# Designing a minibinder against TusD

The target is the sulfurtransferase complex subunit TusD from Gammaproteobacteria.

Target sequence: MPARTDTALKAAFHITAGPTERQALHSAWCFASALLQAGHSINRIFLQGDAVFLAAKPDPASPTRNENANQWEQLIAAWSLPATVCIGSAEQRALGDAHLRHGWSTGGLGDWVMACTEADRILQFTGER

Starting binder: QEIEEREIIFRDSDGSEYRFEIIEETDDKKKKKFITVTPTNPDTDKPMTDQIIQFLLSLFLSN

Co-folded model of the target and the binder:
């Protein structure tokens, strides 16, 4: 394995695991954190499908919090990560812009394709089969 | 393009299991690598261990 002072790699993260798939969401967070600590970069975090709820503000009427969503919001802010919610997936789930946590914005699959084109590594974290 | 699929089972000191299906896709020119990570056991509260993280880092770095 090359030493951490070798060439930094650029990673794009595609997350499709839903909010109840805590292991997949936490695994993605842990790995993203480790990459950043090791000196690599992340050019896009892209949420598609049920994963779009990771970007949703907590519902005060349902105080059970998604700990993964809090962790991701903090990581995005700390590293200024580009963080995108698939607009089609959000619309299908009635998730509007006003419901998004700080750091998340909507975008299309074109944003994901561009991130893949620029990335050295593409990481996909999916829900349980 | 080469595709490798494997299942990684990690058992920590208290007997808890973490299971992942990992699909690794490498471009023939070795310009890009795709890594797909899917948990294959029921939902668990246990945090990801350093050993699993180091394994994923080794896949991430290798080419």
């Amino acid at each position: 394995m090359p030493a951490r002072t070798d060439t930094a790699l650029k990673a794009a993260f595609h997350i499709t695991a839903g909010p109840t798939e805590r292991q997949a969401l936490h695994s993605a967070w842990c790995f993203a954190s480790a990459l950043l600590q090791a000196g690599h970069s992340i050019n896009r975090i892209f949420l598609q499908g049920d994963a779009v709820f990771l970007a949703a503000k907590p519902d005060p009427a349902s105080p059970t919090r998604n700990e993964n969503a809090n962790q991701w919001e903090q990581l995005i802010a700390a590293w200024s990560l580009p963080a995108t919610v698939c607009i089609g997936s959000a619309e299908q789930r009635a998730l509007g812009d006003a419901h998004l946590r700080h750091g998340w914005s909507t975008g299309g699959l074109g944003d994901w394709v561009m991130a893949c084109t620029e990335a050295d590594r593409i990481l996909q974290f999916t829900g349980e089969r | 393009q080469e595709i490798e699929e494997r299942e990684i089972i990690f058992r920590d000191s208290d007997g808890s299991e973490y299971r992942f299906e990992i699909i690794e896709e490498t471009d023939d020119k070795k310009k890009k690598k795709f890594i797909t990570v899917t948990p294959t056991n029921p939902d668990t509260d246990k945090p990801m261990t350093d050993q699993i993280i180091q394994f994923l880092l080794s896949l991430f770095l290798s080419n």

All structures and outcomes here are computed predictions, and none has been checked by experiment.

## The pairing strand and its surroundings

The first candidate changes the binder's phenylalanine 34 to tyrosine, aspartate 43 to asparagine and phenylalanine 60 to leucine. With these replacements, it is predicted to grip the target worse than the starting design, which remains the incumbent, or best design so far. Tyr34 still rests on target Ile122, but neutral Asn43 gives up a salt bridge to target Arg22. In the binder's helix, the smaller Leu60 no longer reaches target Leu9, Ala11 or His40. Either loss could matter.

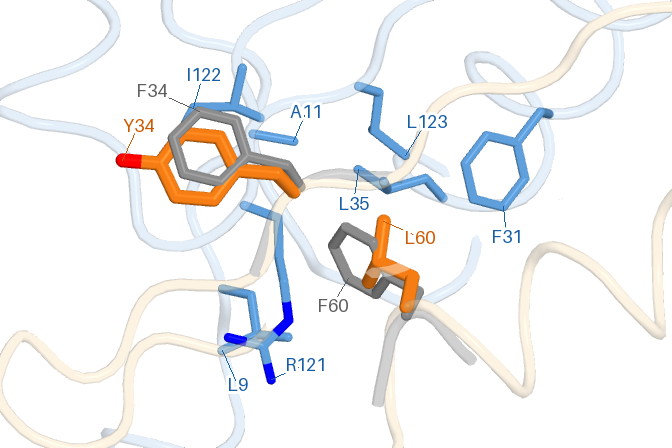
Phenylalanine 60 to leucine and phenylalanine 34 to tyrosine, with old side chains gray, new ones orange and target residues, including Phe31, Leu35 and Ile122, blue. Only one of the repeated predictions is pictured each time, with dashes for its possible hydrogen bonds; some don't hold up in repeat predictions, and the text doesn't count them.

Next come lysine 33 to aspartate, isoleucine 35 to leucine and threonine 36 to leucine. In the prediction, this form performs far worse than the incumbent. All three sit in the binder's third strand, which pairs with a target strand. Asp33 loses the backbone hydrogen bond to target Asp120 and the packing against target Arg121, despite its complementary charge. Leu35 keeps its predecessor's contacts, while Leu36 lacks the hydroxyl that bonded to target Gln124.

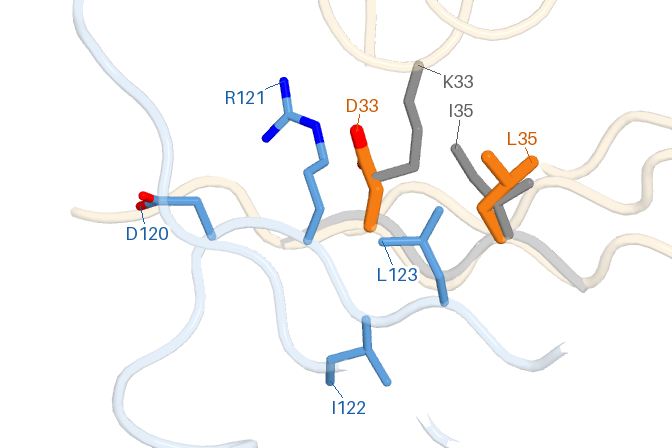
Isoleucine 35 to leucine and lysine 33 to aspartate, beside target Asp120 through Leu123.

Changing isoleucine 35 to histidine alone is expected to give a far looser binder. Isoleucine lies against target Leu123 and forms backbone hydrogen bonds with target Ile122 and Gln124. Histidine loses all of this and leans on target Arg121, while the binder's Asp43 loses its salt bridge. A polar ring here seems to unsettle the strand pairing itself.

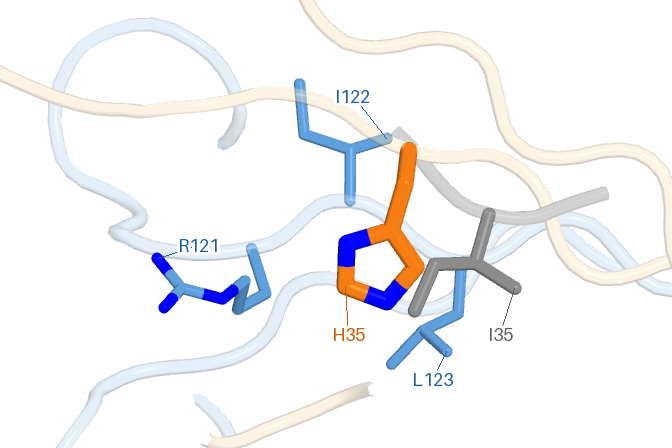
Isoleucine 35 to histidine, with target Arg121, Ile122 and Leu123.

With valine 37 to histidine, threonine 38 to aspartate and leucine 57 to valine, the modelled grip is far worse than the incumbent's. His37 still touches target Phe125, but its backbone pairing with target Thr126 gives way to a different hydrogen bond. Asp38 loses threonine's bond to target Thr126 and its contact with target Glu128, whose charge may repel it. Val57 stays on target Phe31. The individual effects cannot be separated.

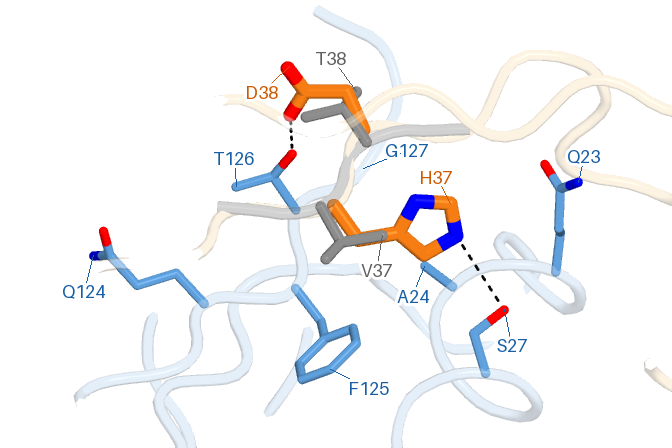
Valine 37 to histidine and threonine 38 to aspartate, near target Gln124, Phe125 and Thr126.

The isoleucine 35 to tyrosine form is computed to perform worse than the incumbent. Tyrosine preserves both the backbone pairing and the contact with target Leu123, which may be why it costs less than histidine. Those local contacts do not explain the decline, although farther away the binder's Asp43 again parts from target Arg22.

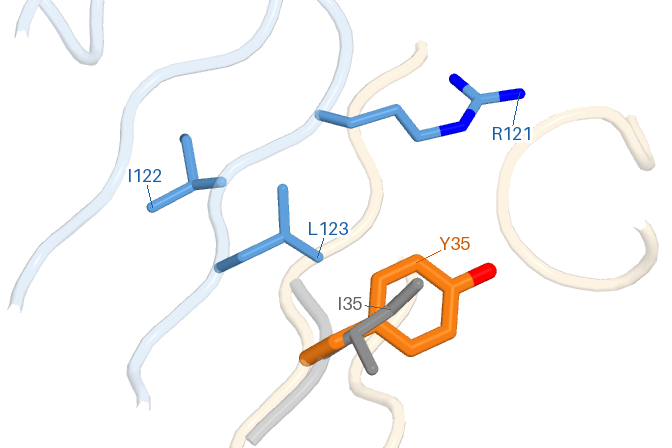
Isoleucine 35 to tyrosine, with target Arg121, Ile122 and Leu123.

Changing lysine 33 to isoleucine is predicted to make a tighter binder, and this candidate becomes the incumbent. Lysine holds a positive charge close to target Arg121. Isoleucine removes it while keeping the packing on that arginine and the backbone bonds to target Asp120 and Ile122. Relief of repulsion is a plausible reason, and a beta-branched side chain also suits a strand. Elsewhere, binder Ser16 and Tyr18 gain hydrogen bonds to target Gln23, while binder Lys32 and Thr38 give up some contacts.

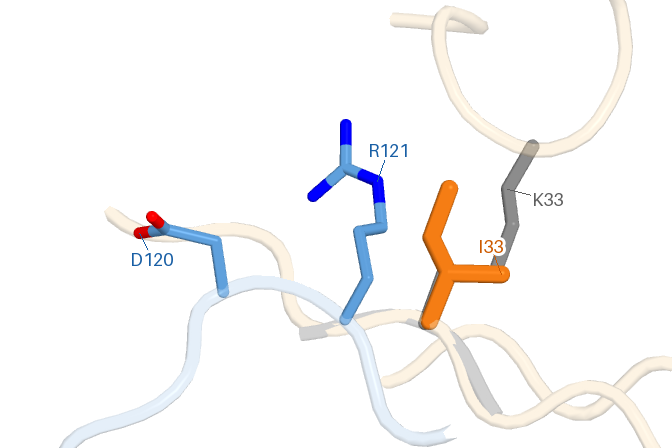
Lysine 33 to isoleucine, beside target Asp120 and Arg121.

## The helix and the hydrophobic patch

With phenylalanine 60 to valine added to the Ile33 design, the predicted grip is about the same, so the incumbent stands. Phenylalanine spreads across target Leu9, Ala11, Phe31, Leu35, His40, Arg121 and Leu123. Of these, valine keeps only Phe31 and Arg121, while the binder's Leu61 picks up target His40. Much of the ring's reach appears dispensable.

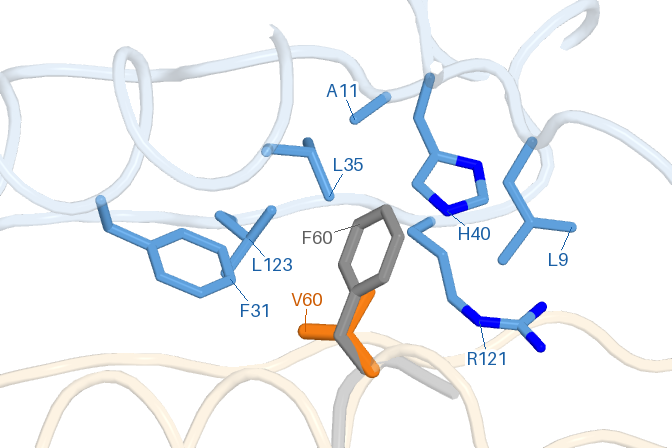
Phenylalanine 60 to valine, amid target Leu9, Phe31, Leu35, His40 and Arg121.

The leucine 61 to glutamate form is modelled to perform on a par with the incumbent and is not kept. Leucine only grazes target Leu9, His40 and Arg121, so there is probably little packing to lose. Glu61 gains a hydrogen bond to target Arg121 involving the backbone, while binder Phe60 and Ser62 lose theirs.

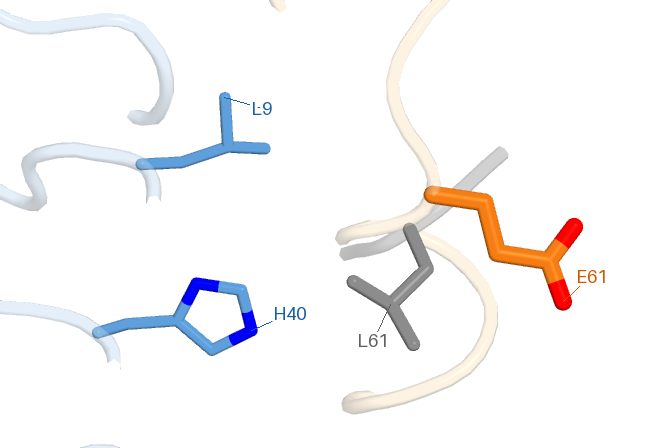
Leucine 61 to glutamate, near target Leu9 and His40.

Together, threonine 38 to isoleucine, proline 47 to glycine and phenylalanine 60 to valine leave predicted binding neither tighter nor looser, and the incumbent stays. Ile38 touches target Glu128 but no longer Thr126. In the binder's loop, Gly47 only brushes target His26, where proline had rested. Val60 again makes its smaller footprint. Fewer contacts need not mean a poorer design.

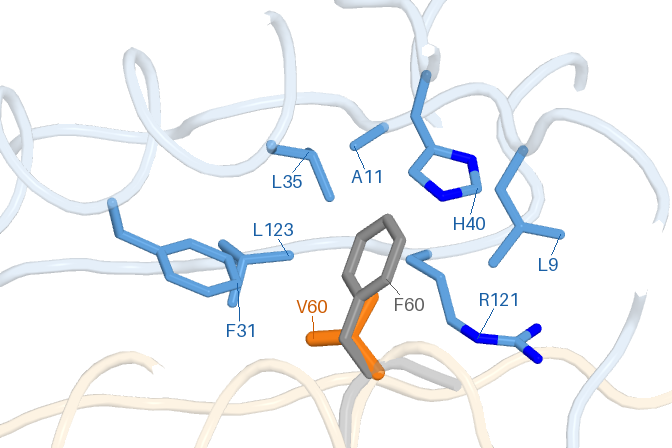
Phenylalanine 60 to valine, facing target Ala11, Phe31, Arg121 and Leu123.

## The strand ends and the loop

With isoleucine 33 to serine, valine 37 to tyrosine and aspartate 45 to histidine, the binder is expected to grip far worse. Ser33 keeps its backbone bonds but no longer lies against target Arg121. Tyr37 stays paired and extends to target Gln23 and Ala24, perhaps displacing binder Ser16 and Tyr18, which lose their bonds to that glutamine. His45 forfeits a salt bridge with target Arg22. Any of the three could contribute.

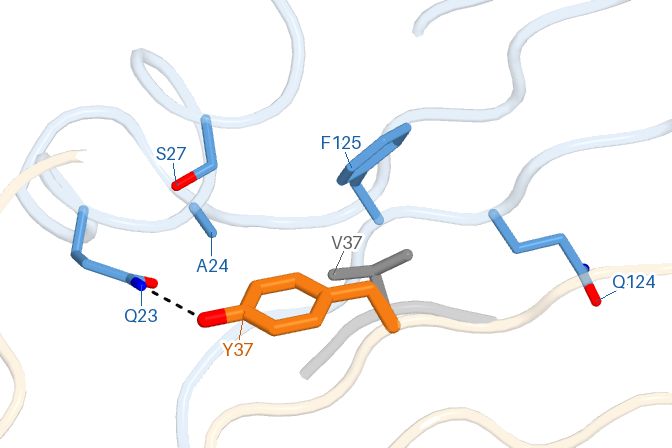
Valine 37 to tyrosine, with target Gln23, Ala24, Ser27 and Phe125.

The next candidate combines lysine 32 to leucine, isoleucine 33 to tryptophan and proline 42 to aspartate. Its computed performance falls below the incumbent's. Lys32 donates hydrogen bonds to the backbone of target Cys116 and Thr117, which a leucine side chain cannot do. Trp33 still meets target Arg121 but loses the backbone pairing with target Asp120. Position 42 has little contact in either form, so the strand replacements are the likelier causes.

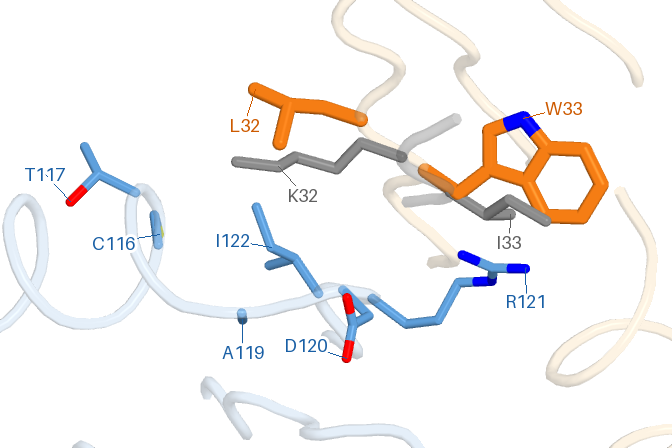
Isoleucine 33 to tryptophan and lysine 32 to leucine, near target Cys116, Thr117, Asp120 and Arg121.

Arginine 19 to lysine, aspartate 45 to glycine and phenylalanine 60 to valine together make a tighter binder in the prediction, and all three pass into the new incumbent. Lys19, in the second strand, drops a salt bridge to target Glu128, and Gly45 drops one to target Arg22. In exchange, binder Tyr18 settles against target Gln23, binder Asn41 hydrogen-bonds to the same residue, and binder Asp43 meets target Glu21. Glycine's flexibility may let the loop sit better. Val60 alone made little difference, but neither of the other replacements is tested separately, so the credit belongs to the combination.

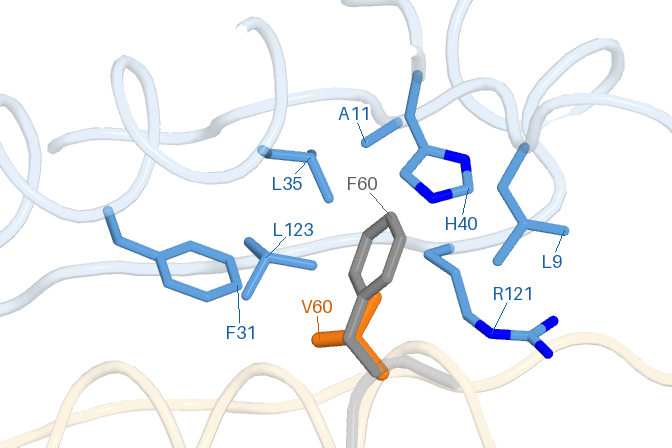
Phenylalanine 60 to valine, with target Phe31, Leu35, His40 and Arg121.

## The helix face at target Phe31

With valine 60 to tyrosine, the modelled grip is worse than the new incumbent's. Tyrosine recovers the broad footprint of phenylalanine and adds a hydrogen bond to the backbone of target Leu9. However, the binder's loop loses hydrogen bonds from Asn41 and Thr44 to target Gln23, and from Met48 to target Ser27. Fitting the hydroxyl-bearing ring may shift the binder at the loop's expense.

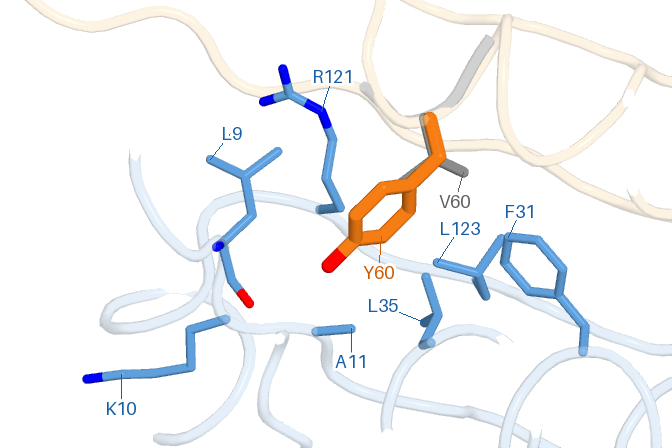
Valine 60 to tyrosine, among target Leu9, Ala11, Phe31 and Leu123.

The leucine 57 to methionine form is predicted to perform on a par with the incumbent, which is retained. Both side chains lie on target Phe31 and Leu35, and the longer methionine also reaches target Ala34. Either hydrophobic residue seems to cover this surface adequately.

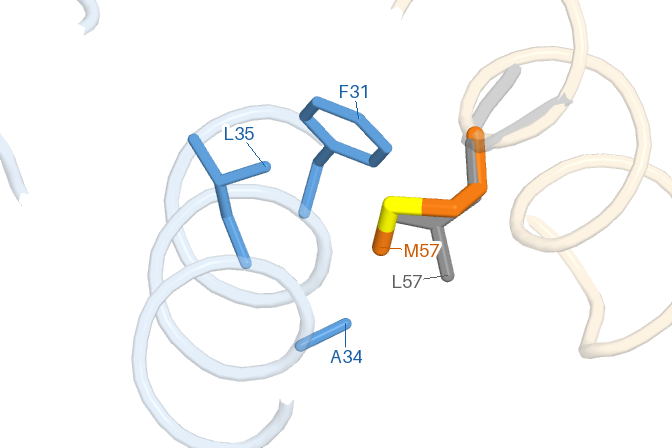
Leucine 57 to methionine, against target Phe31, Ala34 and Leu35.

Combining glutamate 5 to isoleucine, asparagine 41 to serine and leucine 57 to methionine is expected to make binding neither tighter nor looser, and none is carried forward. Position 5 has no lasting contact with the target in either form, and Met57 again reaches target Ala34. Ser41 loses the bond to target Gln23, but binder Ser16 gains one. This and other exchanges of hydrogen bonds may roughly cancel.

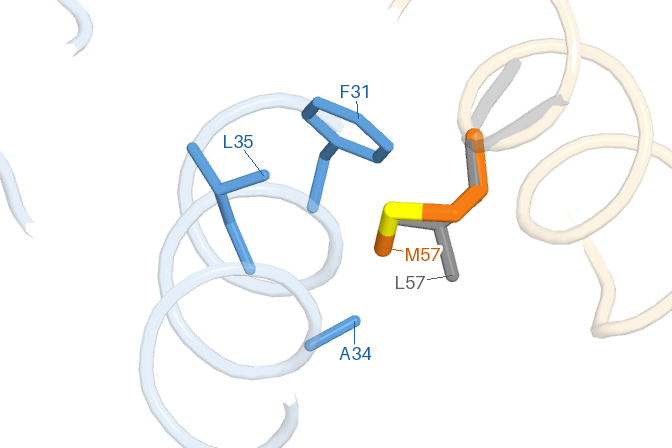
Leucine 57 to methionine in this combination, with target Phe31, Ala34 and Leu35.

## The strand beside target Phe125

With phenylalanine 34 to tryptophan, valine 37 to tryptophan and threonine 44 to tyrosine, the computed grip is far worse than the incumbent's. Trp34 adds contact with target Cys116, and Trp37 reaches beyond target Phe125 to Gln23, Ala24 and Ser27. Tyr44 bonds to target Gln23 only backbone to backbone, while binder Tyr18 and Asn41 lose their bonds to target Ser27 and Gln23, respectively. The added bulk may crowd this polar network, though no single replacement is isolated.

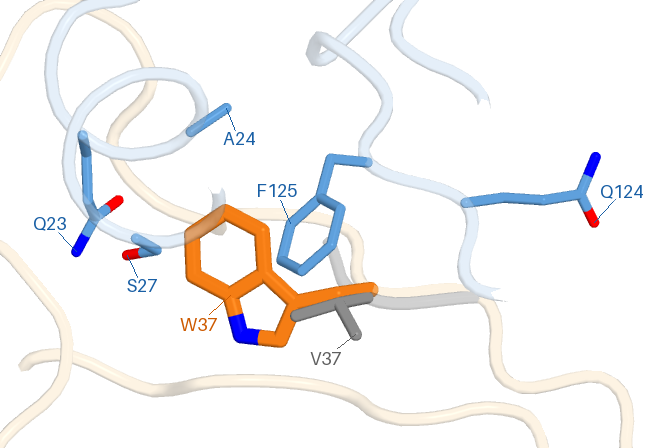
Valine 37 to tryptophan, with target Gln23, Ala24, Ser27 and Phe125.

## The whole interface

The best design carries lysine 33 to isoleucine, arginine 19 to lysine, aspartate 45 to glycine and phenylalanine 60 to valine. It is predicted to be far better than the start, and its interface is modelled with confidence.

Final binder: QEIEEREIIFRDSDGSEYKFEIIEETDDKKKKIFITVTPTNPDTGKPMTDQIIQFLLSLVLSN

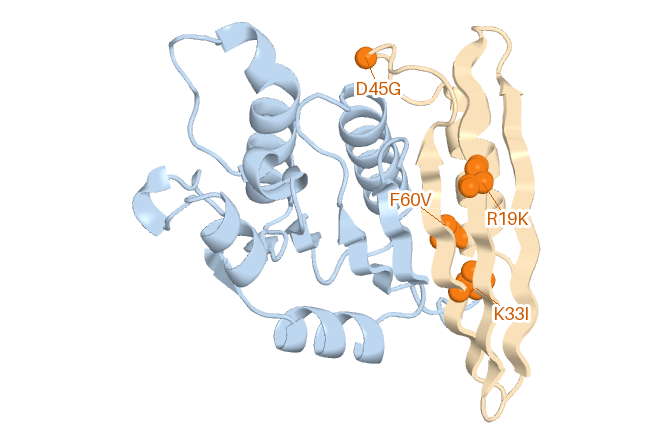
The final complex, with the target pale blue, the binder pale orange and side chains that differ from the start as orange spheres.

The predictions favor a binder strand that pairs with target Asp120 through Thr126, using nonpolar, beta-branched residues: Ile33 against target Arg121, Ile35 against target Leu123 and Val37 against target Phe125. Single replacements support the choices at 33 and 35, whereas the evidence at 37 comes only from combinations. The same caution applies to keeping binder Lys32 as a hydrogen-bond donor to the target backbone.

On the binder's helix, the predictions favor hydrophobic residues at 56, 57 and 60 around target Phe31, with valine sufficient at 60. In the favored design, binder Tyr18 and the polar loop residues 41, 43 and 44 bond to target Gln23, with glycine at 45. The predictions argue against lysine at binder position 33, histidine or tyrosine at 35, tyrosine at 60 and, less certainly, aromatic rings at 37. Extra bulk is best avoided wherever its new contacts come at the cost of strand pairing or the hydrogen bonds around target Gln23.